The starting design is a nanobody that sits against a largely helical face of its target, phosphoribosyl-ATP pyrophosphatase. All structures and binding outcomes here come from computation, not measurement.

Target: MTDSVQKLYAAVLSARAHDPARSRTAKLIREGVPKMAKKLGEEAVEVGIEAVQNNRPAVVRESADLLYNLVVLWSELGITPGEIWREMDRREELYGIAEKLPKSRHGGQAPAGETSKDVTRHEVPHPLLLHGKHR

Starting nanobody: QVQLQESGGGLVQAGGSLRLSCTTSGFTDDDYLLSWFRQAPGEEREFVGAIIYIDGTTDYADSVKGRFTISRDNAKNTFYLQMNSLKTEDTAVYYCARLNIGKRNPTFDVWGQGTQVTVSS

Here is the predicted structure of the unmutated complex.
Amino acid sequence: MTDSVQKLYAAVLSARAHDPARSRTAKLIREGVPKMAKKLGEEAVEVGIEAVQNNRPAVVRESADLLYNLVVLWSELGITPGEIWREMDRREELYGIAEKLPKSRHGGQAPAGETSKDVTRHEVPHPLLLHGKHR
Amino acid sequence: QVQLQESGGGLVQAGGSLRLSCTTSGFTDDDYLLSWFRQAPGEEREFVGAIIYIDGTTDYADSVKGRFTISRDNAKNTFYLQMNSLKTEDTAVYYCARLNIGKRNPTFDVWGQGTQVTVSS
């Protein structure tokens, strides 16, 4: 995982020297953050669609596309994969990633009689803006 | 100030090898991409290959993949471009350049002066 993402990151950074007419990545970089954000949302939707249809090979392919678009966005914002891994490590040390729960609890929604744990201390990120499907 | 200086260019016969050096100075804690470019007379500058400083991950242009290798010697603050199986098409001025990874909209903001490589047939 880490090696593949780091290789992708290097390739995405290197694309800044490539001709946009000959490189999809260089073209996306030239188009800027709003386009990158749109593409990221589109790929996230595609992963979900294929998961609902139980199409494992397509989920793998669309997840790779999602990761690609995320890495392009990271590179443009000056964010490194290492910074992301450090945030994941921080969460694991403090909370255990597998124990994180959604933070959408409101009055009247929790089942009665449930013994409380420190699950309410987890933060749930807001989903990104999603758009119609285009590539 | 961050500075880059290439060395090691020269004349070599086709099929031969040459090693270029890119010596760095004035570096900070920031991570960066170190890239090699080349420019033949009358042509646009062309990407050759790159290495991410912290983890050593590399990327290469298809035209040189398998023949050129980028490495580093952190003790000497130097990056190398090992060029093997050289072809006359590899004749160019070779530059190293830096892209600072920790900035928004990163660009290649520091360039060396270039070193001439000439491959004779």

Numbering is sequential along each chain, and residues belong to the nanobody unless marked "target". CDR2 lies along target Gln6 to Ala11, CDR1's Leu33 meets target Leu13, and framework Phe37 and Phe47 cover target Ser14, Ala17 and His18. CDR3 spans target Tyr9, Leu13, Arg16, Glu76 and Leu77.

## Step 1

What does p.Asn105Gly do in CDR3? It is predicted to be very harmful. Asn105 hydrogen-bonds to target Arg16 and pairs backbones with target Glu76, whereas the variant has no reliable pose. Glycine may leave the loop too flexible.

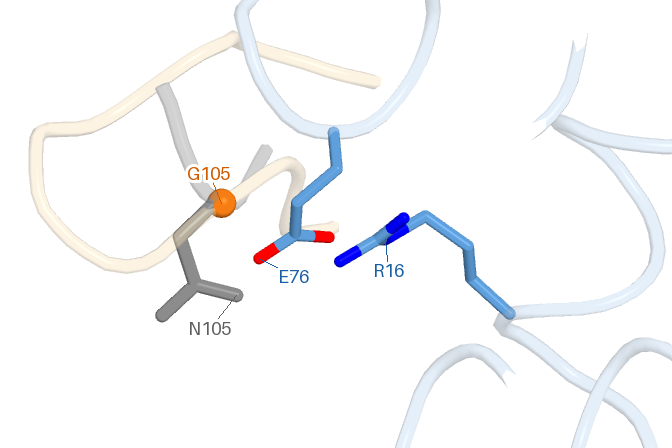
The p.Asn105Gly swap near target Arg16 and Glu76, with old in gray, new in orange and target in blue. Throughout, dashed lines are the polar contacts of just the one model drawn; the text goes by what most predictions agree on, which may be fewer bonds.

## Step 2

How does p.Thr57Pro fare in CDR2? It scores far below the start. Thr57 rests against target Gln6, Lys7 and Ala10. The variant cannot be placed confidently, perhaps because proline distorts the backbone.

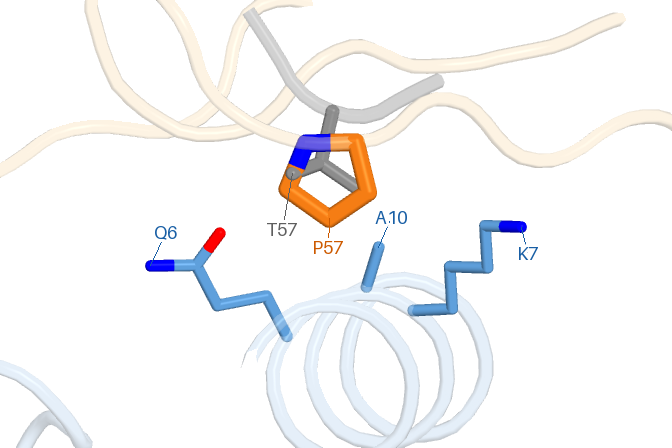
The p.Thr57Pro swap beside target Gln6, Lys7 and Ala10.

## Step 3

What about p.Ala50Arg, also in CDR2? The modelled interaction gets much weaker. Ala50 only grazes target Ser14, and arginine leaves the pose uncertain, possibly for lack of room.

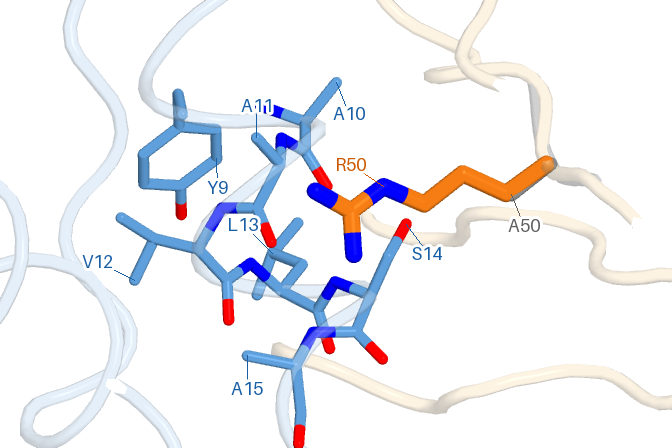
The p.Ala50Arg swap against target Tyr9 to Ala15.

## Step 4

What follows from p.Leu33Gly in CDR1? It is predicted to impair binding severely. Leu33 makes a hydrophobic contact with target Leu13 that glycine has no side chain to replace, which may explain why no convincing complex emerges.

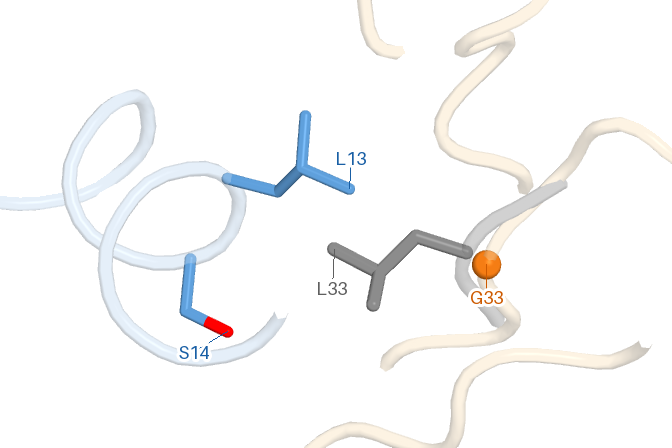
The p.Leu33Gly swap near target Leu13 and Ser14.

## Step 5

How does p.Asp59Asn affect CDR2's fit? The variant is a far poorer predicted binder, with no settled pose. The swap keeps the size and removes a charge, but Asp59's packing against target Ala11 does not explain the drop.

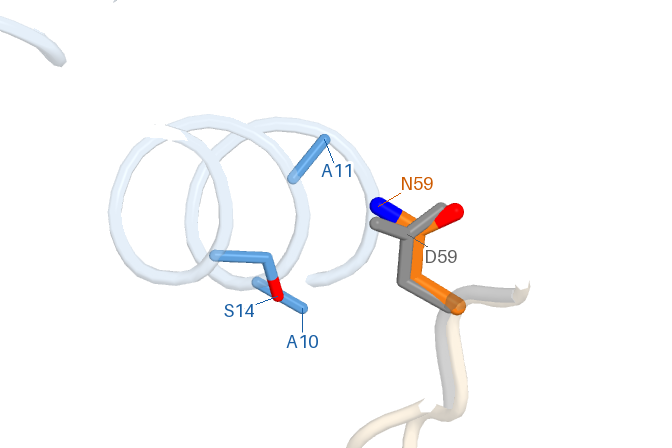
The p.Asp59Asn swap beside target Ala10, Ala11 and Ser14.

## Step 6

What does p.Ala50Gln bring? It is predicted to be very harmful. Alanine's light touch on target Ser14 gives way to an uncertain pose. Since neutral glutamine fares like arginine, size is a likelier cause than charge.

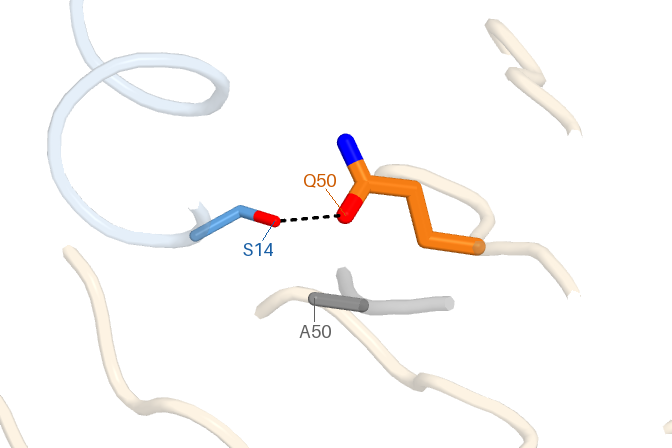
The p.Ala50Gln swap next to target Ser14.

## Step 7

How does p.Asp59Glu + p.Leu99Tyr + p.Pro106Leu + p.Phe108Tyr compare? It scores far below the start. Originally, Asp59 meets target Ala11, Leu99 and Pro106 meet target Arg16, and Phe108 brushes target Arg16 and Ala17. Every side chain grows and no dependable pose remains, but no single swap can be blamed.

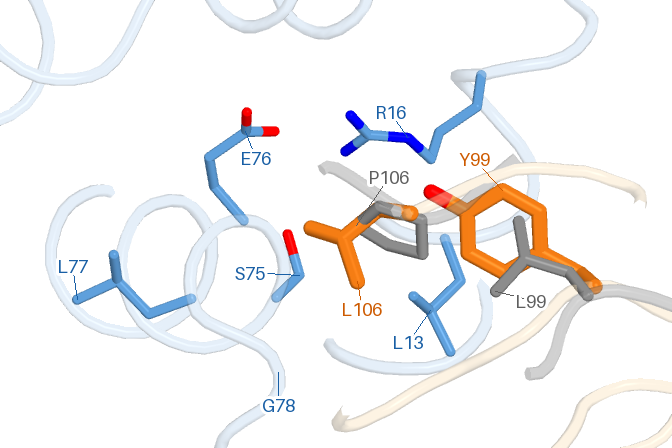
The p.Pro106Leu and p.Leu99Tyr swaps near target Leu13, Arg16 and Glu76.

## Step 8

What happens with p.Pro106Trp? The modelled interaction gets much weaker, and its geometry becomes unclear. Pro106 nestles against target Arg16 and Glu76, hydrogen-bonding to that arginine through its backbone. Its compact ring probably holds a CDR3 shape that tryptophan cannot.

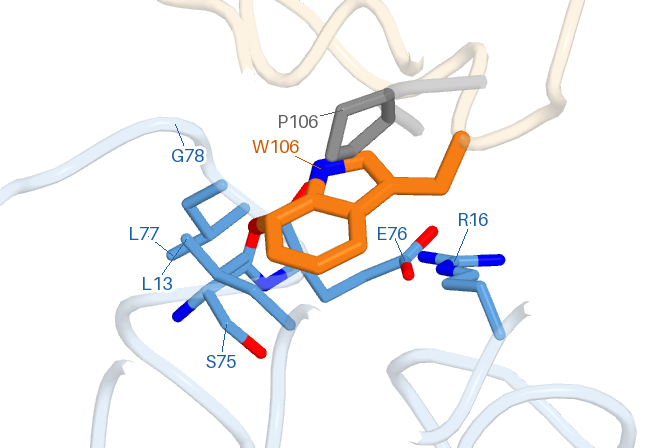
The p.Pro106Trp swap near target Leu13, Arg16 and Glu76.

## Step 9

And p.Asn105Tyr? It is predicted to impair binding greatly, leaving no trustworthy pose. An aromatic ring may be too bulky where asparagine bonds to target Arg16 and Glu76.

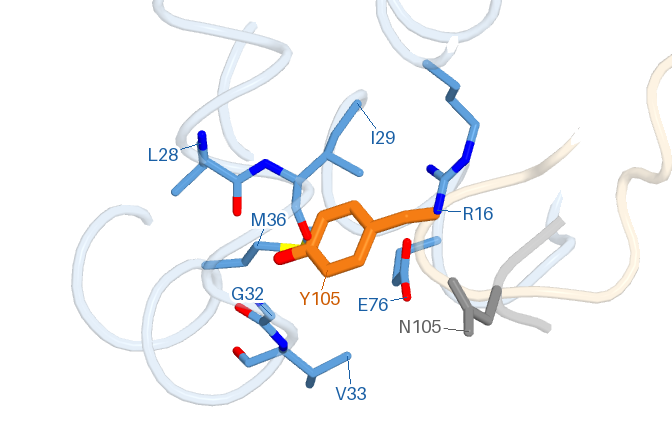
The p.Asn105Tyr swap near target Arg16, Val33 and Glu76.

## Step 10

What does p.Phe108Trp do in CDR3? It is predicted to be helpful, and gives the best design so far. Phenylalanine only skims target Arg16 and Ala17, while tryptophan packs against that alanine. Its larger ring plausibly closes a gap.

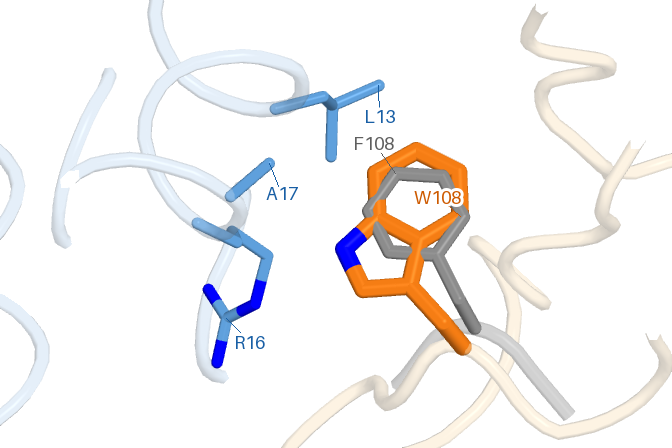
The p.Phe108Trp swap beside target Leu13, Arg16 and Ala17.

## Step 11

How does p.Lys103Val fare in this design? It scores far below the best design so far, with no reliable placement. Lys103 in CDR3 hardly touches target Glu76, Leu77 and Gly78, so its contacts leave the loss unexplained.

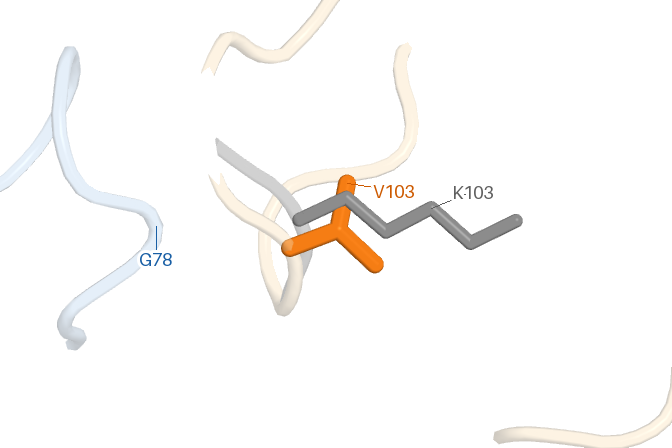
The p.Lys103Val swap next to target Gly78.

## Step 12

What about the neighbouring p.Gly102Lys? The modelled interaction gets much stronger, and the swap is kept. Glycine grazes target Gly78, whereas lysine reaches target Thr80, as Ile101 now does too. Thr57 gains target Thr2, although Leu99 loosens from target Leu13 and Arg16, and Ile101 from target Tyr9. The long side chain seems to extend CDR3's hold along the target loop.

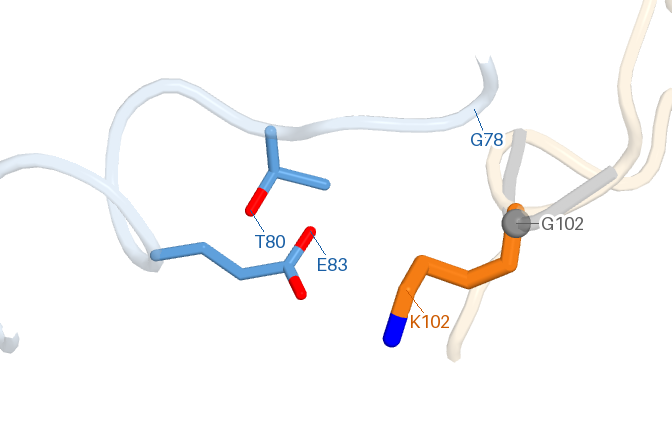
The p.Gly102Lys swap near target Gly78, Thr80 and Glu83.

## Step 13

What comes of p.Pro106Tyr? The variant is a much poorer predicted binder, and its position is unresolved. As with tryptophan, replacing proline probably disturbs the packing and backbone hydrogen bond with target Arg16.

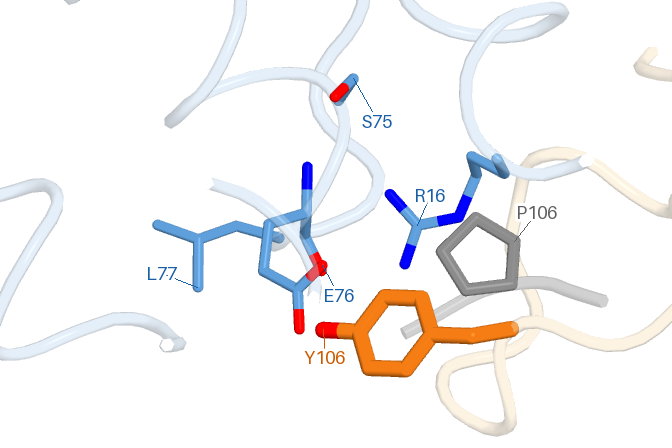
The p.Pro106Tyr swap near target Arg16 and Ser75 to Leu77.

## Step 14

How does p.Asp55Asn + p.Thr57Val + p.Leu99Met + p.Asn105Ser compare? It is predicted to improve binding, and all four swaps carry forward.

Asn55 keeps the hydrogen bond to target Gln6. Val57 also stays on that residue, trading target Thr2 and Ala10 for target Lys7. Flexible Met99 packs against target Leu13 and Arg16, which leucine was only brushing. Ser105 gives up the bond to target Arg16, but keeps the backbone pairing with target Glu76 and adds a hydrogen bond to it. Elsewhere, Ile101 regains target Tyr9 and Lys102 forms a salt bridge with target Glu83. Closer packing and charge pairing may both contribute, but no swap can be credited alone.

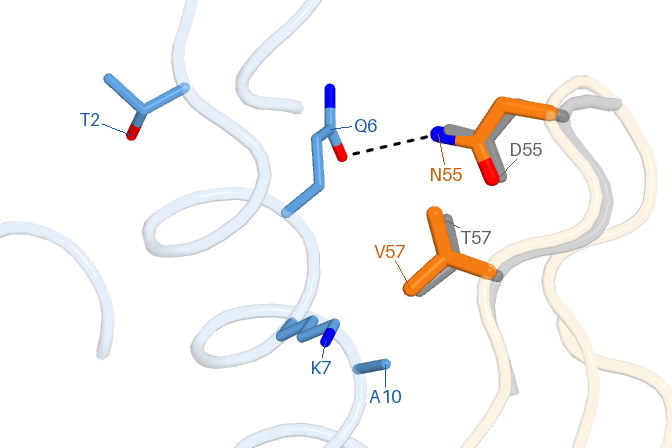
The p.Thr57Val and p.Asp55Asn swaps beside target Thr2, Gln6, Lys7 and Ala10.

## Step 15

What does p.Val57Ile + p.Asp59Asn + p.Lys102Gly + p.Trp108Tyr do? It is predicted to be very harmful. Positions 57 and 59 keep their contacts, but Gly102 loses the salt bridge, Tyr108 merely skims target Ala17, and Ile101 leaves target Tyr9 and Thr80. Losing two earlier gains is a likely cause, though p.Asp59Asn also scores poorly alone.

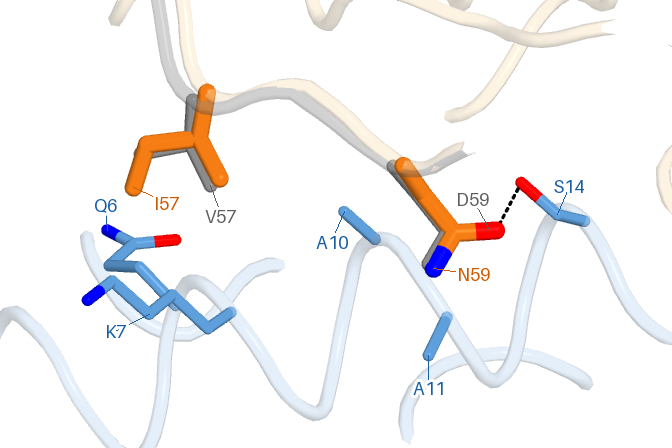
The p.Asp59Asn and p.Val57Ile swaps near target Gln6, Lys7, Ala10, Ala11 and Ser14.

## Step 16

What about p.Asp30Asn in CDR1? It is predicted to be harmless, scoring about the same, and is not kept. Neither side chain makes steady contact with the target.

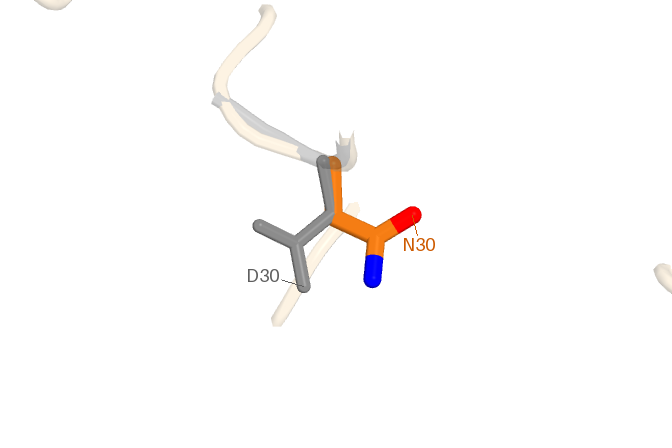
The p.Asp30Asn swap, with no target residue close enough to draw.

## Step 17

How does p.Lys103Val fare in the current design? It scores about level with the best design so far and is not adopted. Lysine's faint contacts give way to a backbone pairing with target Gly78, perhaps offset as Lys102 loses its salt bridge and Arg104 leaves target Leu77. The contrast with step 11 suggests that this swap's effect depends on the surrounding sequence.

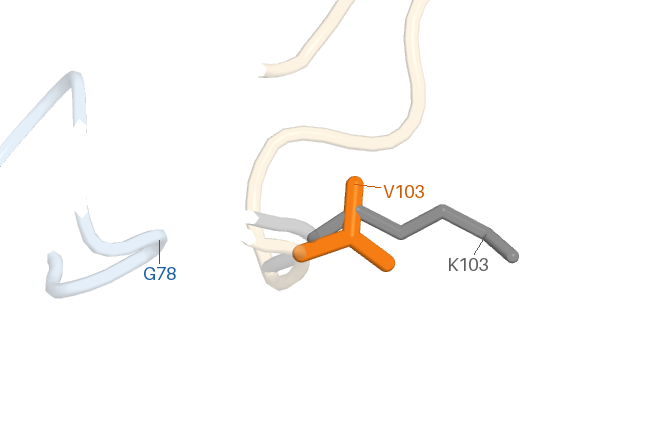
The p.Lys103Val swap beside target Gly78.

## Step 18

What does p.Pro106Leu do alone? The modelled interaction gets far weaker, with no credible pose. Proline's fit against target Arg16 and Glu76 apparently needs more than hydrophobicity, most likely its backbone constraint.

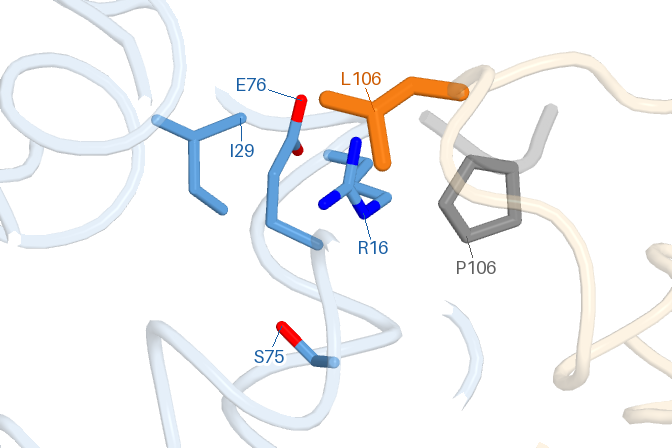
The p.Pro106Leu swap near target Arg16, Ile29, Ser75 and Glu76.

## What the target favors

The overall best design comes from step 14. It carries p.Asp55Asn + p.Thr57Val + p.Leu99Met + p.Gly102Lys + p.Asn105Ser + p.Phe108Trp, and is a far better predicted binder than the start, with a confidently modelled interface.

Final nanobody: QVQLQESGGGLVQAGGSLRLSCTTSGFTDDDYLLSWFRQAPGEEREFVGAIIYINGVTDYADSVKGRFTISRDNAKNTFYLQMNSLKTEDTAVYYCARMNIKKRSPTWDVWGQGTQVTVSS

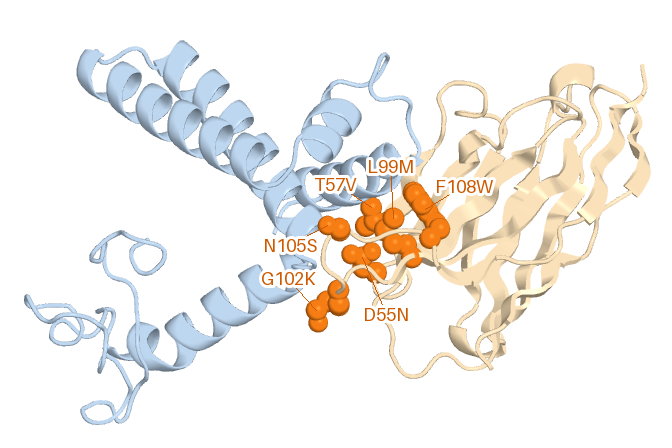
The final complex, with the target pale blue, the nanobody pale orange and changed side chains as orange spheres.

The predictions favor hydrophobic cover along the target helix from Gln6 to Ala17, supplied by the nanobody's Leu33, Phe37, Phe47, Ile52, Val57, Met99, Ile101 and large Trp108. Polar Asn55 and Asp59 add hydrogen bonds to target Gln6 and Ser14.

In CDR3, they favor a long, positive Lys102 reaching target Glu83, Arg104 resting on target Leu77, a small polar residue at 105 pairing with target Glu76, and proline at 106 against target Arg16. They argue against enlarging Ala50, replacing Pro106, removing Asp59's charge, or placing proline at 57, tyrosine at 105, or glycine at 33, 102 or 105.